Side-chain substitutions in a minibinder against a spore coat protein U domain-containing protein

The target is a spore coat protein U domain-containing protein from Streptomycetaceae.

Target sequence: MSAPTRTTFARFLAVPALAMASTVLAAAPASAGGLSIGVNGATVADAGRILNVSVTYRCLPIFDWVKITVQATQSAVSGVGSVQLPCTGGETVTIPVGVTSPGDTWIRSSVNVVVHIYDAELDRGGAAATVVAT

Starting minibinder: DDEYLYIDFEVDDKEYEIKIPLDELKNEPKYQGISMFEKDGKKYVEAFVIDEDGNSLPFKAIEV

Structure prediction before any mutation:
């Protein structure tokens, strides 16, 4: 897997638009139609400025590329991060998605995480979990 | 183009681009990400590069 020279995110959500970002309350990974996504954990980085959310995903090569979004909430701190990734063989892959703190720092405590996986901007699945950031 | 990675995105029907010089990367990049945050009433987008070791490295934030 190699980085593209140009990555395009159509419609990046500035604040979680609940109607567009679909909220999934279940803690377990979701799987549908050859795509799956789950929350693996989270780590605090850059003195609390960055939360690296560990996300697991799987997609069959027929999808070509997928977008993953992460919404993270901890007390009064909330943020959104996104990555665009190729679908390379149906293996489960774990990757970090960085989420920048808007002001207050992320702390090493419970974080509510909602993730979604998209094919061509179509929401294909999601998962929600509370994890203890380390 | 050989000297930069480009991240294009849209916020509120406006298009933006962040350019990351390849010579600022110590490891081969695998993929890119973005995160939005607000500070002092202004919105920003920060770019990330995920390298071959799985590290998520923040780069350059721009106001949107």
């Amino acid at each position: 897997m190699s980085a593209p020279t140009r990555t395009t995110f159509a419609r990046f959500l500035a604040v979680p638009a609940l109607a567009m970002a679909s909220t999934v309350l279940a803690a377990a990974p979701a799987s549908a139609g050859g795509l799956s996504i789950g929350v693996n954990g989270a780590t605090v980085a850059d003195a609390g400025r960055i939360l690296n959310v560990s996300v697991t995903y799987r997609c069959l090569p027929i999808f070509d590329w997928v977008k993953i979004t992460v919404q993270a909430t901890q007390s009064a701190v909330s943020g959104v991060g996104s990555v665009q990734l190729p679908c390379t063989g149906g293996e489960t892959v774990t990757i970090p998605v960085g989420v920048t703190s808007p002001g207050d720092t992320w702390i090493r405590s419970s974080v509510n995480v909602v993730v979604h996986i998209y094919d061509a901007e179509l929401d294909r699945g999601g998962a929600a979990a509370t994890v203890v950031a380390t | 183009d050989d000297e930069y990675l480009y991240i294009d995105f849209e916020v509120d029907d406006k298009e933006y681009e962040i350019k990351i010089p390849l010579d600022e990367l110590k490891n081969e990049p695998k993929y890119q990400g973005i995160s939005m945050f607000e500070k002092d009433g202004k919105k920003y987008v920060e770019a990330f590069v995920i390298d071959e070791d799985g590290n998520s490295l923040p780069f350059k934030a721009i106001e949107v």

All structures here are computed, and each statement about binding is a prediction from the modeled interface, not a measurement.

1. The first step applies E46R to the starting design, the initial reference. Binder E46 forms a salt bridge with target R49 and a hydrogen bond to target T100. Predicted affinity decreases sharply, and the variant cannot be placed reliably. Replacing an attractive charge pair with like charges probably costs support that this design needs.

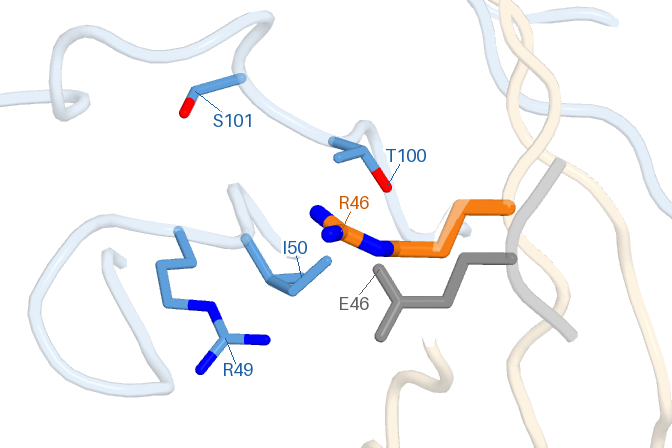
E46R near target R49 and T100, with the old side chain gray, the new one orange and target residues blue. Only one of the repeated predictions is pictured each time, with dashes for its possible hydrogen bonds; only those that persist from model to model count as bonds in the text.

2. In I7V+E17F+E46D, binder I7 starts against target F9, while E17 and E46 pair with target R6 and R49. The variant ranks far lower, with no dependable binding mode. Phenylalanine removes a charge and the other substitutions shorten side chains, but their effects cannot be separated.

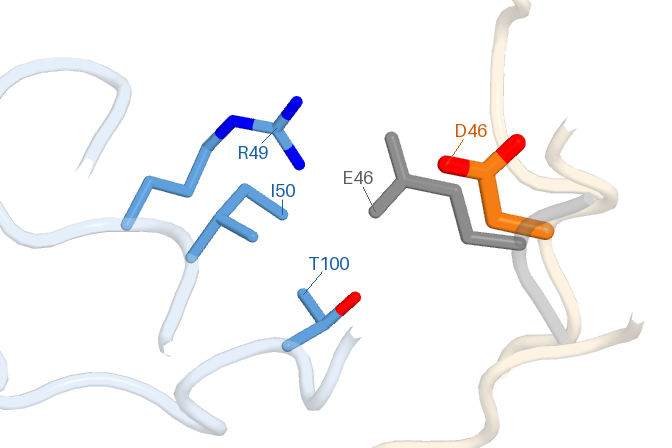
E46D overlaid on the reference pose, beside target R49 and T100.

3. K30I+F48W+P58E alters binder K30, which has no lasting contact; F48, which rests on target I50 and G98; and P58, which grazes target R49. The combination underperforms badly in silico, leaving its placement uncertain. Tryptophan may be too bulky, or losing proline may alter the local backbone.

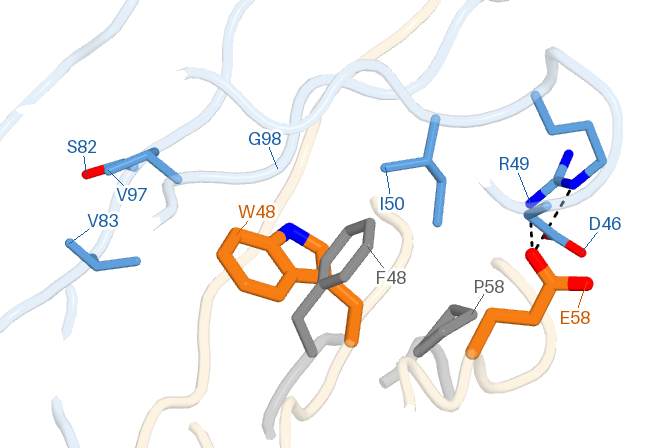
F48W and P58E with target R49, I50 and G98.

4. V45R replaces a binder valine that only brushes target F12. It is expected to hurt greatly, and no convincing complex emerges. So slight a contact hardly explains this; a long, charged side chain may disturb the binder's own packing.

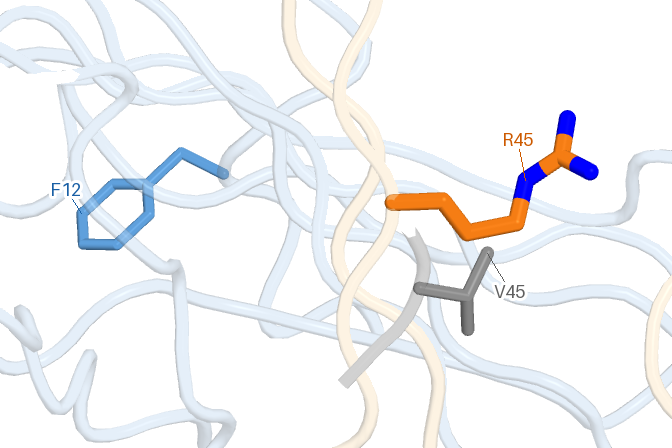
V45R beside target F12.

5. Q32Y+S35I+M36F changes the binder's third strand. Q32 hydrogen-bonds to target T7, and S35 bonds to the backbone of target V80 and T100 while touching V99. M36 contacts target F12 and A14 and pairs its backbone with V80. The variant ranks much worse and lacks a well-defined pose. Losing the serine hydroxyl is one plausible cause, added bulk another.

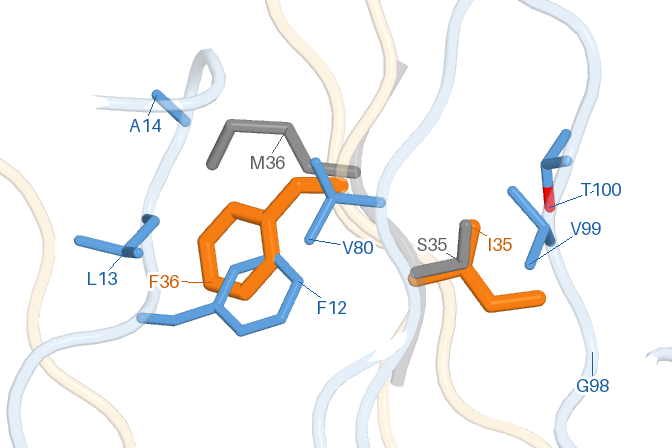
M36F and S35I overlaid on the reference pose, near target F12, V80 and T100.

6. D8E+K30Y+S56H involves binder D8, which forms a salt bridge with target R6, touches T8 and pairs its backbone with T7 and F9. Binder K30 has no steady partner, and S56 lies against target P96. Predicted affinity decreases steeply, with the pose unresolved. Each new side chain is larger, so crowding is possible, though none is individually implicated.

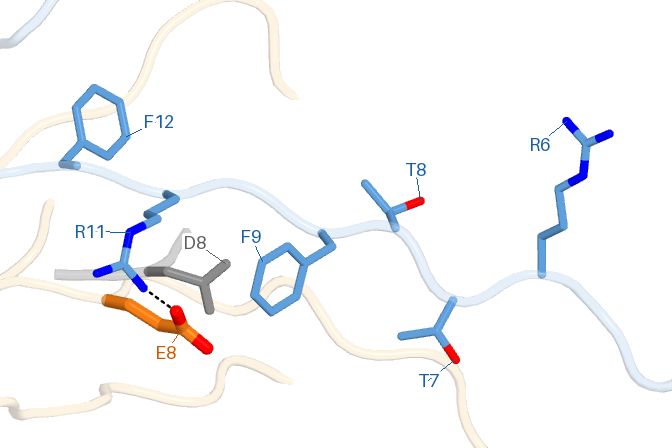
D8E among target R6, T7, T8 and F9.

7. In F9M+E10D+F48A, binder F9 initially meets the target's own F9, E10 makes backbone hydrogen bonds with target F9 and F12, and F48 covers target I50 and G98. This design ranks far below the reference and has no trustworthy placement. Removing both aromatic rings probably sacrifices hydrophobic packing, although aspartate also suits strands poorly.

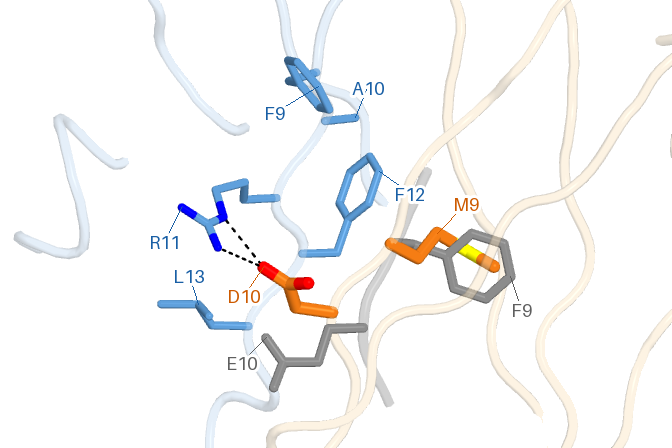
E10D and F9M near target F9 and F12.

8. F37Q replaces the binder ring lying against target T100 and P102. The substitution is expected to hurt severely, and the modeled pose is unreliable. A flexible, polar glutamine probably cannot reproduce the way a flat ring nestles against proline and threonine.

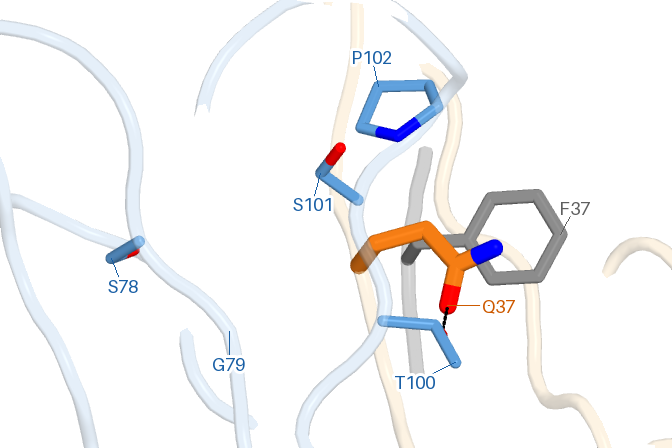
F37Q beside target T100 and P102.

9. I34L changes a binder residue that touches target F9 and F12 and shares backbone hydrogen bonding with target S82. Predicted affinity increases, and this variant becomes the reference. Leucine retains the same partners, so the contacts alone do not explain the gain. Branching farther from the backbone may fit the aromatic rings better.

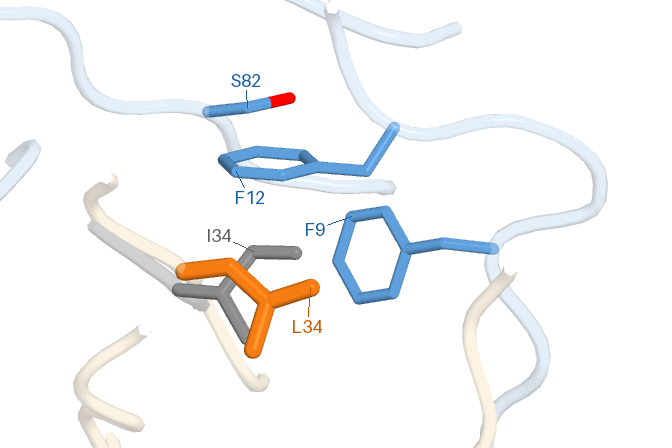
I34L with target F9, F12 and S82.

10. M36L+E46R+G54F is added to the L34 design. Here binder M36 touches target F12 and pairs with the V80 backbone, E46 engages target R49 and T100, and G54 skims target P96. The combination outperforms the reference in silico, and all three substitutions are carried forward. Binder F54 now lies across target V93, T94 and I95, and S35 gains a further hydrogen bond to target T100. L36 keeps only its backbone pairing, while R46 bonds to target T100 without the salt bridge. The new hydrophobic contact may offset that loss, but no substitution is isolated. Set beside step 1, this shows that the cost of R46 depends on context.

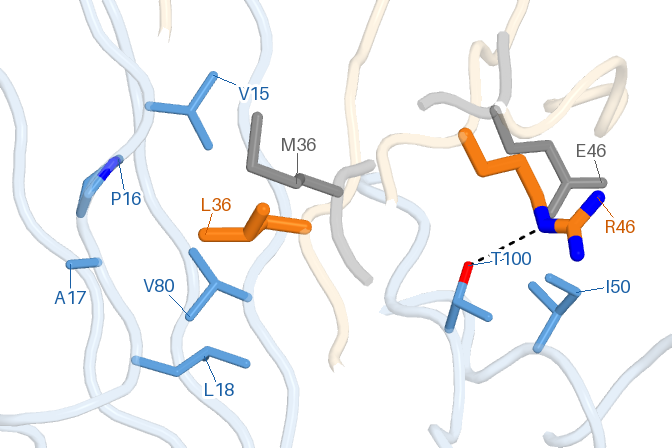
M36L and E46R with target I50, V80 and T100.

11. E3D shortens a binder loop residue that has no persistent target contact. Predicted affinity is essentially unchanged, so the reference stays. Aspartate just reaches target S2, and retaining the charge at a peripheral site probably changes little.

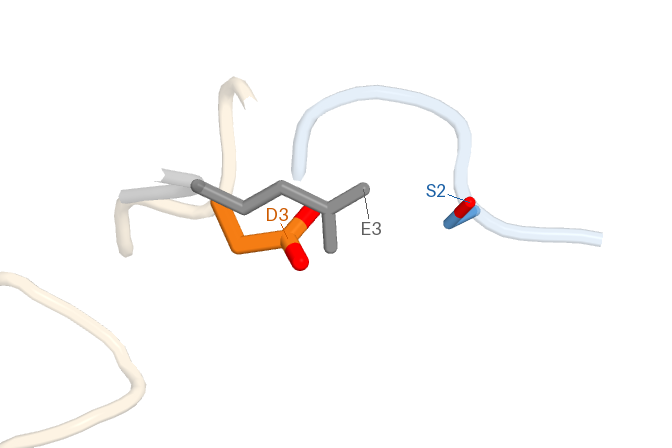
E3D near target S2, with the earlier binder overlaid on the new pose.

12. P58L replaces a binder proline that now rests against target I50. The variant ranks far worse, and its position on the target is uncertain. Since leucine is also hydrophobic, proline's compact ring or backbone constraint may be what matters.

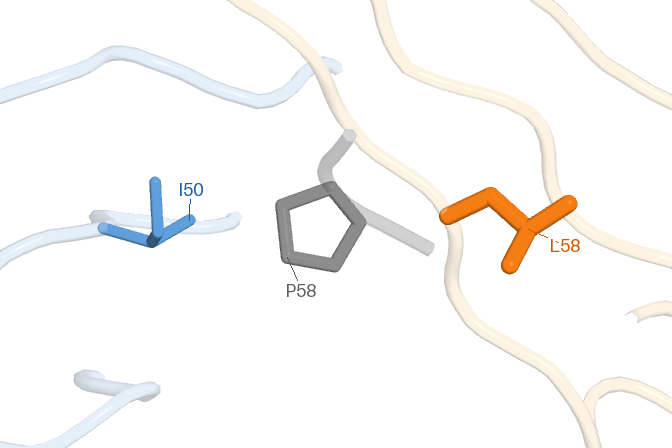
P58L overlaid on the reference pose, beside target I50.

13. Q32Y alone alters a binder glutamine that lightly contacts target S82, V83 and Q84. It ranks lower than the reference. Tyrosine settles against target F9 and A10 instead, so new packing need not help; the contacts offer no clear reason for the decline.

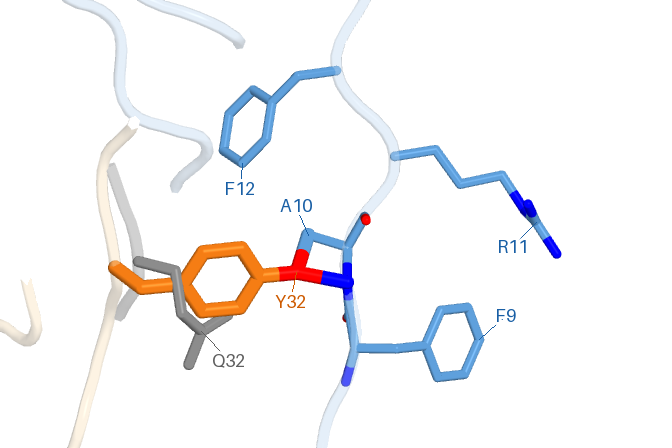
Q32Y near target F9 and A10.

14. E10K+V11A+F37R affects binder E10, backbone-paired with target F12; V11, which has no regular contact; and F37, which lies on target T100 and P102. Predicted affinity decreases greatly, and no pose is credible. Losing the ring at position 37 would fit step 8, though the other substitutions may contribute.

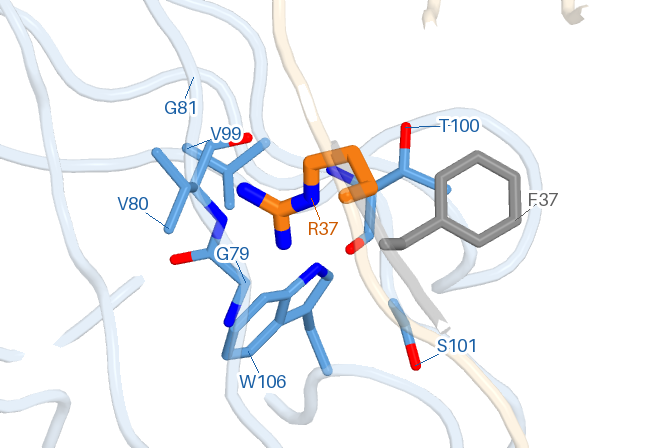
F37R overlaid on the reference pose, near target V99, T100 and S101.

15. F48E acts on the binder ring covering target I50 and G98. It underperforms by a wide margin in silico, without a secure placement. Burying a carboxylate on this nonpolar patch is probably costly. Together with the less direct evidence from tryptophan and alanine, this suggests that both size and hydrophobicity matter.

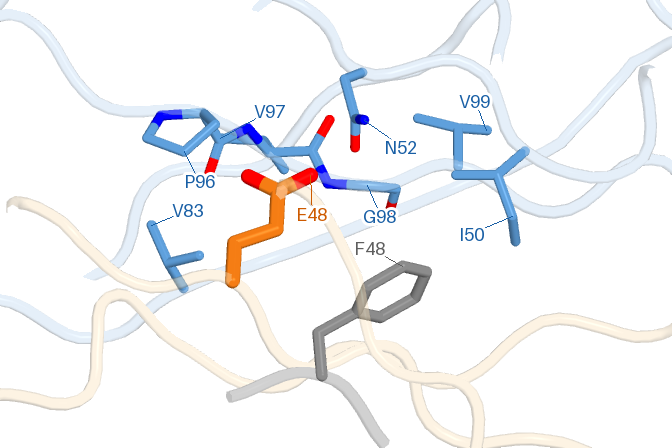
F48E with target I50, P96 and G98.

16. In I7Y+L22E+Q32Y, binder I7 initially grazes target F9, L22 has no stable target contact, and Q32 brushes target S82, V83 and Q84. The variant ranks worse, and its pose shifts. Y7 only skims target T7, E22 stays unengaged, and Y32 keeps the glutamine's faint contacts. The decline is consistent with step 13, but cannot be assigned to Y32 alone.

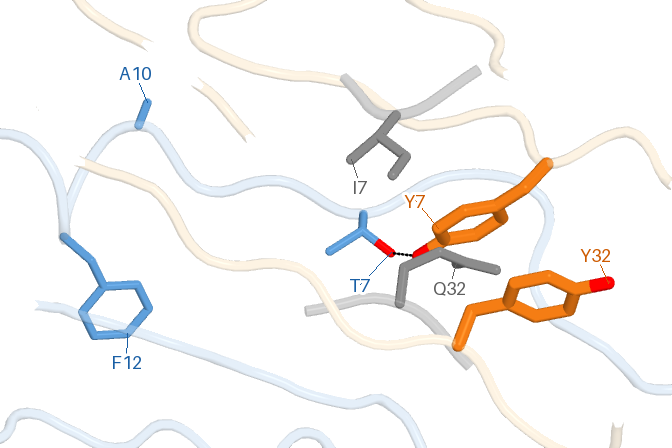
Q32Y and I7Y near target T7, A10 and F12.

The best design is the reference from step 10, carrying I34L+M36L+E46R+G54F. It ranks far higher than the start, and its interface is predicted with confidence.

Final minibinder: DDEYLYIDFEVDDKEYEIKIPLDELKNEPKYQGLSLFEKDGKKYVRAFVIDEDFNSLPFKAIEV

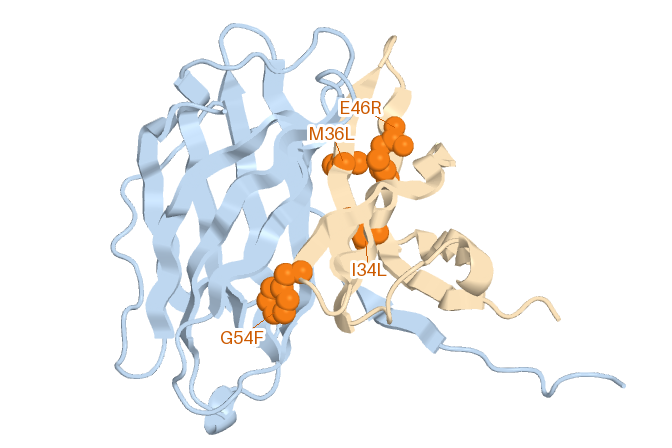
The final complex, with the target pale blue, the binder pale orange and side chains differing from the start as orange spheres.

The predictions favor a binder that pairs its backbone with the target's strands and covers the neighboring nonpolar surface. Binder E10, L34 and L36 pair with target F12, S82 and V80, respectively. Leucine is preferred to isoleucine at binder position 34, against target F12, and the small, polar S35 supplies hydrogen bonds to target V80 and T100.

Single substitutions most clearly support keeping binder F37 on target T100 and P102, F48 on target I50 and G98, and P58 on target I50. Binder Y31, I50, F54 and S56 extend the coverage over target L85, P86 and V93 to P96, although their individual contributions are untested. Binder position 46 hydrogen-bonds to target T100 as either glutamate or arginine, but arginine is supported only alongside the other retained substitutions.

The predictions argue against polar or charged replacements for binder F37 and F48, arginine at position 45, leucine at 58 and tyrosine at 32. They favor preserving these close fits, since added bulk or a new contact does not by itself raise predicted affinity.